# Fitting a nanobody to an autolysin GW domain

An arginine stood out on one strand of our target, offering a positive charge to pair with and a long side chain to lean against. That target was a GW domain of the bifunctional autolysin from Staphylococcus epidermidis, and our binder was a nanobody.

Target sequence: STQTVNQIAQVKANNSGIRASVYDKTAKSGTKYANRTFLINKQRTQGNNTYVLLQDGTSNTPLGWVNINDVTTQNI

Starting nanobody: QLQLVESGGGLVQAGGSLRLSCTASGSTTFMGWFRQGPGKEREFVAYIRVKTGRTYYADSVKGRFTISRDNAKNTLYLQMNSLKSEDTAVYYCAADITTKEIRLVWGKGTRVTVSS

Predicted starting complex, target first:
Amino acid sequence: STQTVNQIAQVKANNSGIRASVYDKTAKSGTKYANRTFLINKQRTQGNNTYVLLQDGTSNTPLGWVNINDVTTQNI
Amino acid sequence: QLQLVESGGGLVQAGGSLRLSCTASGSTTFMGWFRQGPGKEREFVAYIRVKTGRTYYADSVKGRFTISRDNAKNTLYLQMNSLKSEDTAVYYCAADITTKEIRLVWGKGTRVTVSS
Repeated sequence: STQTVNQIAQVKANNSGIRASVYDKTAKSGTKYANRTFLINKQRTQGNNTYVLLQDGTSNTPLGWVNINDVTTQNI
Repeated sequence: QLQLVESGGGLVQAGGSLRLSCTASGSTTFMGWFRQGPGKEREFVAYIRVKTGRTYYADSVKGRFTISRDNAKNTLYLQMNSLKSEDTAVYYCAADITTKEIRLVWGKGTRVTVSS
């Protein structure tokens, strides 16, 4: 299920990439997000994985879903 | 309704310092700085919780940038030291007036260019 969160997340350098949908079998490269910090507003569990939705700060432009193990989070 | 006005951006040499200001037209619960570099997505820089004064920094700026706030003037500051070329960006002040769900109000931004 999808939960609303109010957090920031720093993406780890060694990350498994970013997905447009939690249902995508493969992720796209997450290299450009490495060591950068973003707002996150959603968390969703799909199968055995939990993902957070990276935002650039506007409600209309999500960047994508990243595995929670690939970020360090801080509640705002 | 809430309005945020940034100032203090400019051109500075690498290793230099710059101080950004942001004045809010009303009460806020959270104030912070975000930035958008050329060809990049807007990313978090630092925030301060208004009630407690607690701060948090992105690792990329930790030790170099200091966020602070003048409560009487409703003004947020970002002191930027030891600037690097990768700090080149438009810096945006952001604020939230609620405690339940983040709905950020954004300023127009102030440009910082760090030359080497």

Every structure and outcome here was predicted, and none was checked by experiment. Numbering ran sequentially along each chain, not by an antibody scheme.

In the starting model, that arginine, Arg36, formed salt bridges with the binder's Glu41 and Glu43. Each step mutated the best nanobody so far, the parent sequence.

## 1. Phe30→Tyr, Asp96→Arg, Arg103→Asn

With Phe30→Tyr, Asp96→Arg and Arg103→Asn, the nanobody scored below the start and was set aside. Phe30 had rested against the target's Ile76, while the other two had no steady partner. The new complex was too uncertain to show why it lost.

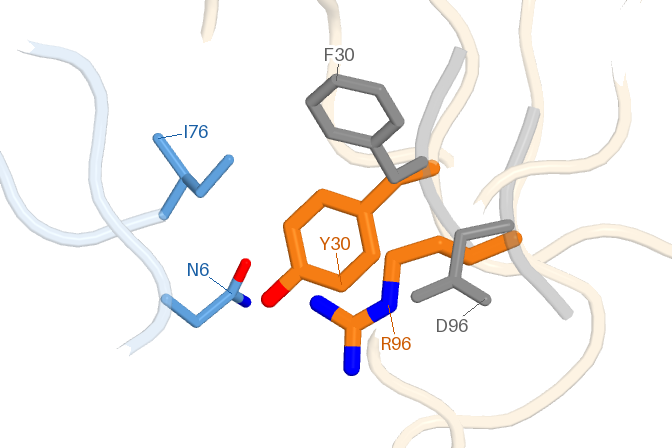
Phe30→Tyr and Asp96→Arg, with old side chains in gray, new ones in orange, and target Asn6 and Ile76 in blue. These views use one predicted model apiece and draw its polar contacts as dashes; only those that persist from model to model count as bonds in the text.

## 2. Phe30→Tyr, Asp96→Arg, Lys100→Tyr

Combining Phe30→Tyr and Asp96→Arg with Lys100→Tyr gave a predicted gain and a new parent sequence. Tyr30 stayed against the target's Ile76 and added a hydrogen bond to its backbone, as a hydroxyl allows. Arg96, longer than aspartate and a hydrogen donor, bonded to the target's Asn6, while position 100 let go of it. The new bonds plausibly outweighed that loss.

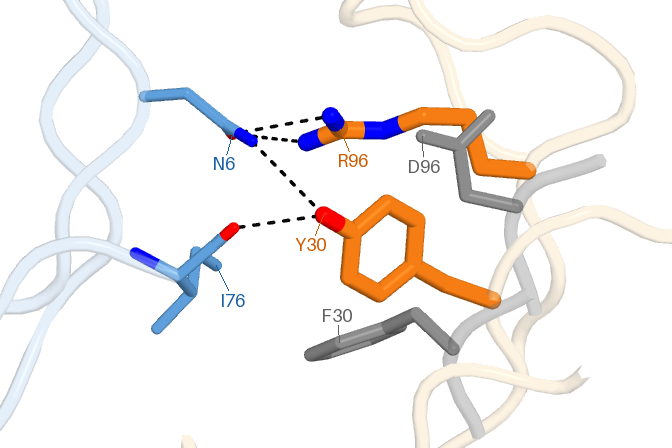
Phe30→Tyr and Asp96→Arg beside target Asn6 and Ile76.

## 3. Thr29→Val, Thr99→Glu, Arg103→Asn

Predicted affinity was lower after Thr29→Val, Thr99→Glu and Arg103→Asn, so the parent sequence stayed. None of the old residues had steadily touched the target, and the variant could not be placed reliably, leaving the loss unexplained.

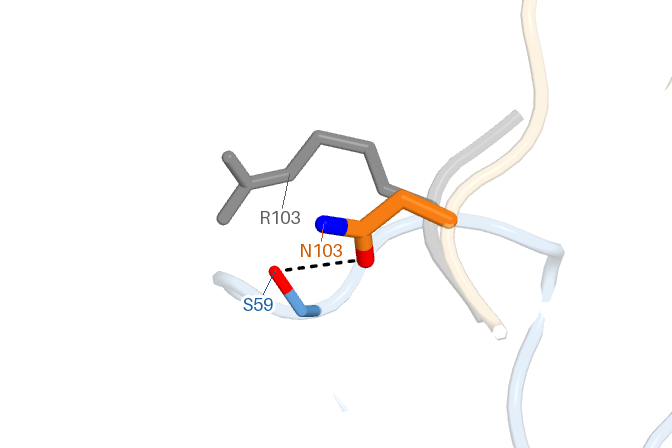
Arg103→Asn with target Ser59.

## 4. Thr28→Ala, Thr99→Glu, Arg103→Asn

Thr28→Ala, Thr99→Glu and Arg103→Asn brought a large predicted gain, and all were carried forward. Previously unengaged, position 103 now hydrogen-bonded to the side chain and backbone of the target's Ser59, a natural role for a short amide. Glu99 grazed the target's Asn6, and Ala28 found no partner.

Yet Asn103 had also appeared in two losing variants. The difference from step 3 lay in gaining Ala28 and keeping Thr29, perhaps an effect on the shape of their loop.

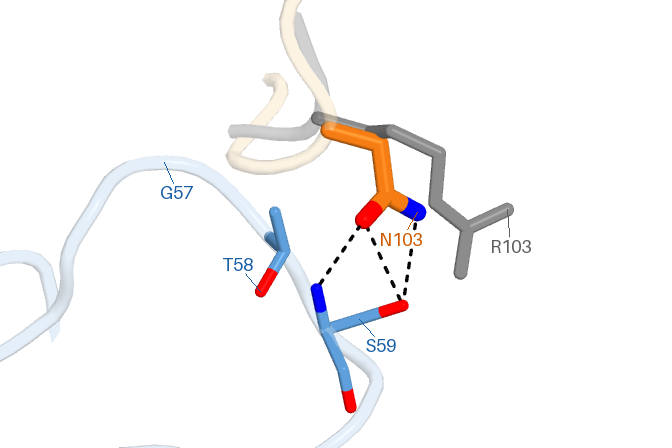
Arg103→Asn beside target Gly57, Thr58 and Ser59.

## 5. Leu104→Ser

The single mutation Leu104→Ser was predicted to be beneficial and joined the parent sequence. Leucine had lain against the target's Leu39 and Gly57, with a backbone hydrogen bond to the latter, whereas serine made no lasting contact. Elsewhere, the binder's Glu41 gained contacts with the target's Lys32 and Tyr33, and Glu43 with its Phe38. A smaller, polar residue may have let the nanobody settle toward that patch.

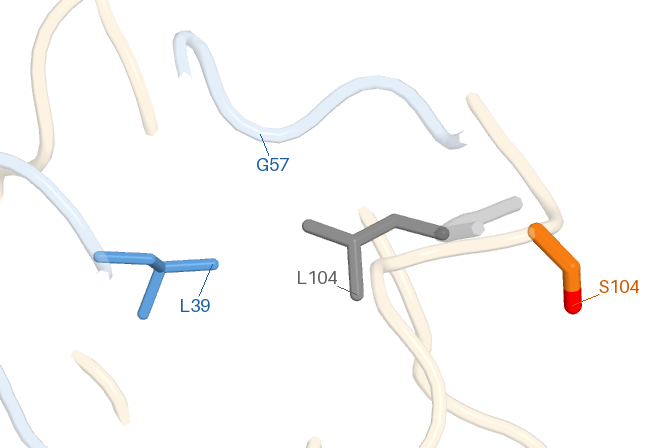
Leu104→Ser with target Leu39 and Gly57.

## 6. Arg54→His, Tyr56→Ile, Glu99→His

Together, Arg54→His, Tyr56→Ile and Glu99→His were predicted to be neutral and were not kept. Position 54 lost a faint touch on the target's Gln74. Ile56, lacking a hydroxyl, traded tyrosine's bond and contact with the target's Ile76 for packing against Ile8 and Gln74. His99 hydrogen-bonded to the target's Asn6, so gains and losses may have cancelled.

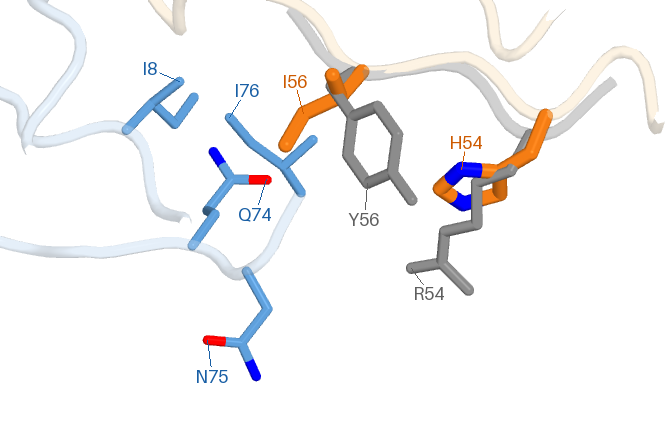
Tyr56→Ile and Arg54→His with target Ile8, Gln74, Asn75 and Ile76.

## 7. Tyr30→Phe, Tyr56→Val, Ile102→Gln

The variant carrying Tyr30→Phe, Tyr56→Val and Ile102→Gln scored far below the parent sequence and was dropped. Phe30 and Val56 still met the target's Ile76, but both hydrogen bonds to its backbone were gone. Ile102 had nestled among the target's Asn41, Gln55, Gly57 and Thr58, while the polar glutamine only skimmed the surface. Either loss could have mattered.

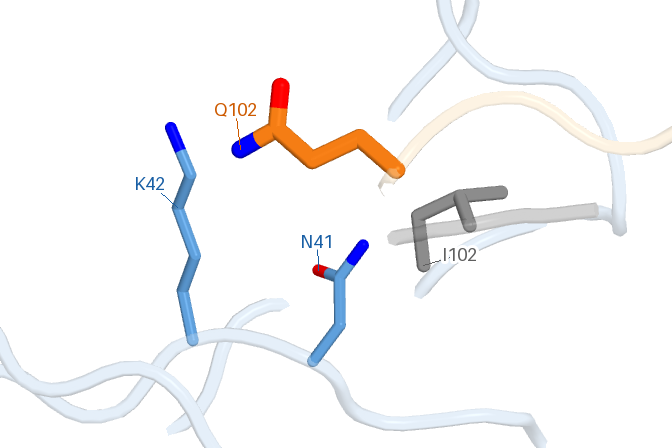
Ile102→Gln with target Asn41 and Lys42, the old binder overlaid on the new pose.

## 8. Tyr30→Ser, Arg96→Asn, Tyr100→Lys

A large predicted loss followed Tyr30→Ser, Arg96→Asn and Tyr100→Lys, and none was retained. No dependable pose emerged. The shorter residues at 30 and 96 probably could not reach the target's Ile76 and Asn6.

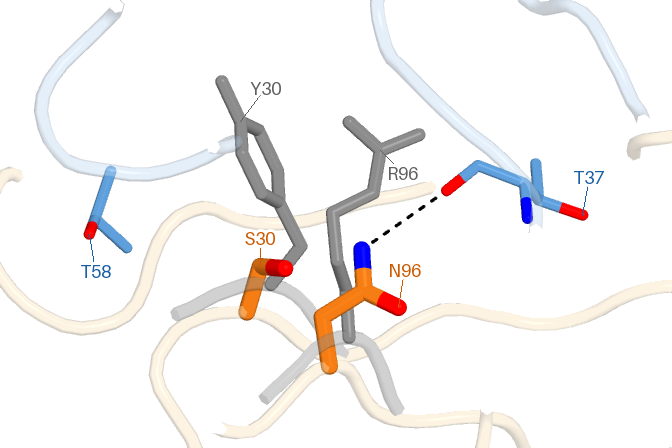
Arg96→Asn and Tyr30→Ser, overlaid on the new pose, with target Thr37 and Thr58.

## 9. Tyr30→Ser, Thr52→Ser, Arg96→Ser

With Tyr30→Ser, Thr52→Ser and Arg96→Ser, the nanobody was predicted to bind far more weakly, so the parent sequence stood. The binder sat differently, and none of these serines held the target. Since Thr52 had made no steady contact either, losing the links to the target's Ile76 and Asn6 seemed the likelier cause.

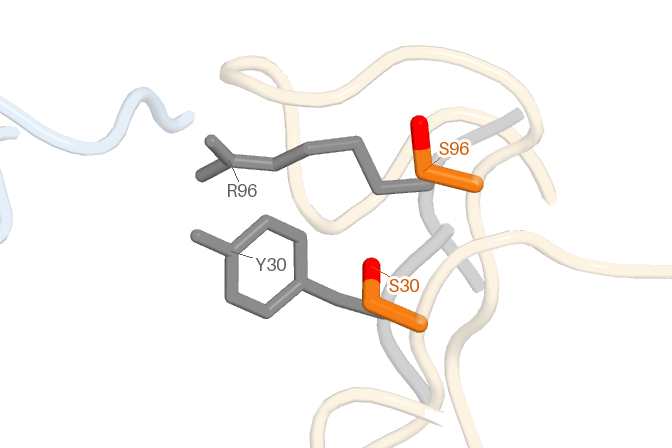
Tyr30→Ser and Arg96→Ser in overlay, with no target residue near enough to draw.

## 10. Tyr100→Asn, Ile102→Asn, Asn103→Met

Tyr100→Asn, Ile102→Asn and Asn103→Met left predicted affinity much lower and were discarded. They replaced both the well-packed isoleucine and the asparagine that by then bonded to the backbone of the target's Gly57. That may have loosened the binder's loop, but the model was too uncertain to tell.

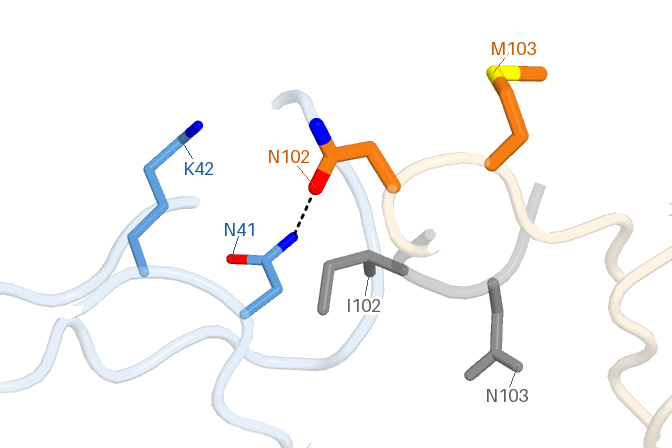
Ile102→Asn and Asn103→Met in overlay, with target Asn41 and Lys42.

## 11. Arg54→Thr, Arg96→Leu, Ile102→Gln

Next came Arg54→Thr, Arg96→Leu and Ile102→Gln, a set predicted to be strongly deleterious and not adopted. Its placement was unreliable. Still, leucine's side chain could not reproduce arginine's hydrogen bond to the target's Asn6, and Gln102 had made little contact in step 7.

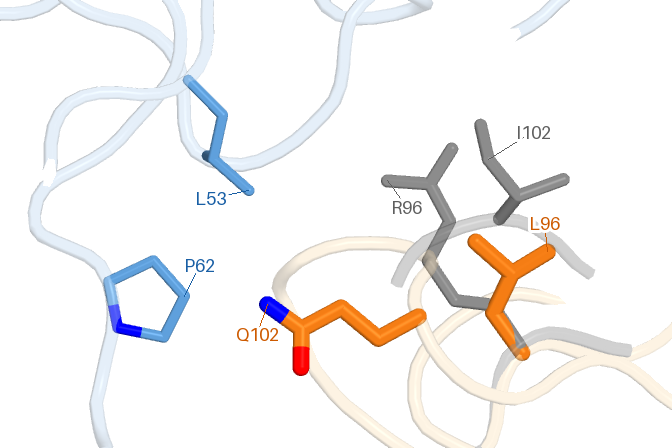
An overlay of Ile102→Gln and Arg96→Leu, with target Leu53 and Pro62.

## 12. Tyr30→Leu, Arg54→Ser, Arg96→Gly

After Tyr30→Leu, Arg54→Ser and Arg96→Gly, the design scored far below the parent sequence, which remained in place. In an altered pose, Leu30 met the target's Leu39 instead of Ile76, while Ser54 and Gly96 had no steady partners. Losing the hydrogen bonds from 30 and 96 may again have let the binder shift.

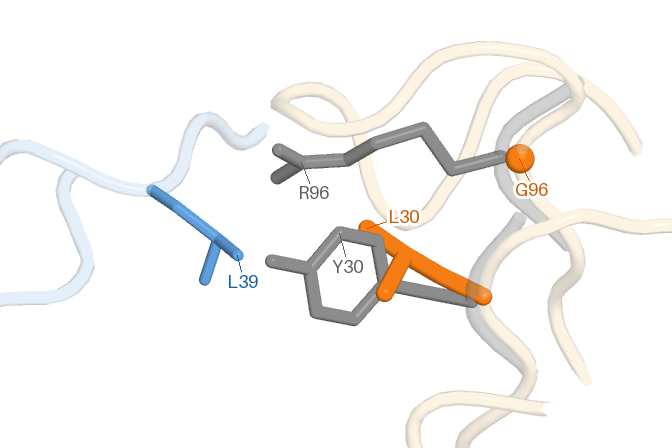
An overlay of Tyr30→Leu and Arg96→Gly, with target Leu39.

## 13. Tyr47→Leu, Glu99→Tyr, Ile102→Leu

Tyr47→Leu, Glu99→Tyr and Ile102→Leu produced a large predicted loss and went no further. Tyr47 had covered the target's Leu39 and Ile76, but leucine merely brushed Ile76. Of isoleucine's target partners, Leu102 kept only Asn41, suggesting that shape mattered as well as hydrophobicity. Tyr99 leaned on the target's Asn6, apparently without compensating.

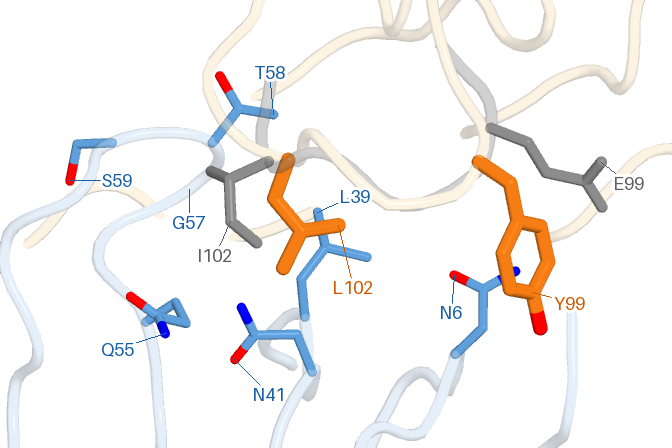
Ile102→Leu and Glu99→Tyr with target residues including Asn6, Asn41, Gln55, Gly57 and Thr58.

## 14. Tyr30→Arg, Arg96→Asn, Ile102→Leu

Predicted affinity was far lower with Tyr30→Arg, Arg96→Asn and Ile102→Leu, and they were rejected. The old residues had held the target's Ile76, Asn6 and the patch around Gly57. Disturbing them together was probably costly, though no trustworthy pose confirmed it.

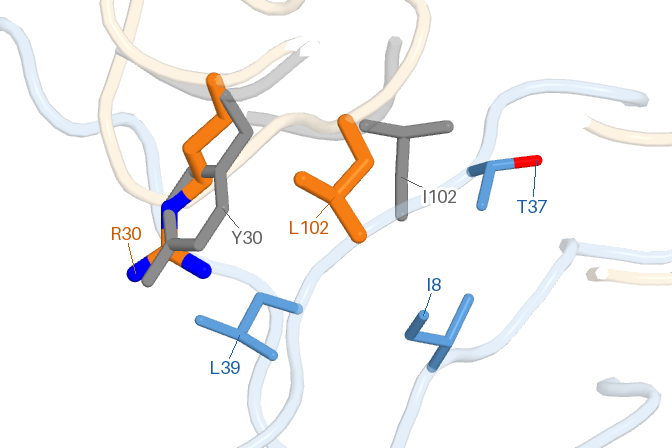
Ile102→Leu and Tyr30→Arg in overlay, with target Ile8, Thr37 and Leu39.

## What this target wanted

The best design came from step 5 and was predicted to bind far more tightly than the start, with a confidently modelled interface. It carried Thr28→Ala, Phe30→Tyr, Asp96→Arg, Thr99→Glu, Lys100→Tyr, Arg103→Asn and Leu104→Ser.

Final nanobody: QLQLVESGGGLVQAGGSLRLSCTASGSATYMGWFRQGPGKEREFVAYIRVKTGRTYYADSVKGRFTISRDNAKNTLYLQMNSLKSEDTAVYYCAARITEYEINSVWGKGTRVTVSS

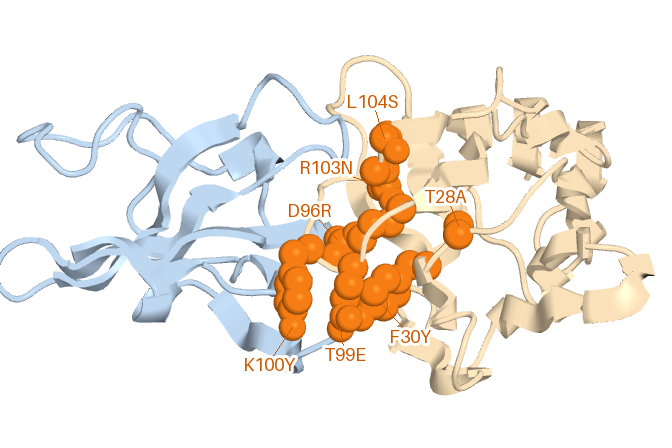
The final complex, with the target pale blue, the binder pale orange and the mutated side chains as orange spheres.

The favored models placed acidic binder residues at 41 and 43 against the target's Arg36, and phenylalanines at 34 and 44 over its Leu39, although no step tested these. Around that core, the predictions favored tyrosines at 30 and 56 bonding to the backbone of the target's Ile76, with isoleucine tolerated at 56 in one combination. They also favored an aromatic ring at 47, a long hydrogen donor at 96 for the target's Asn6, isoleucine at 102 and a short amide at 103 beside its Gly57, and serine over leucine at 104.

The changes to avoid were replacements of the binder's Tyr30, Arg96 or Ile102, since every set containing one brought a large predicted loss. Only position 104 was tested alone, so the other preferences remained inferences from mutations made together.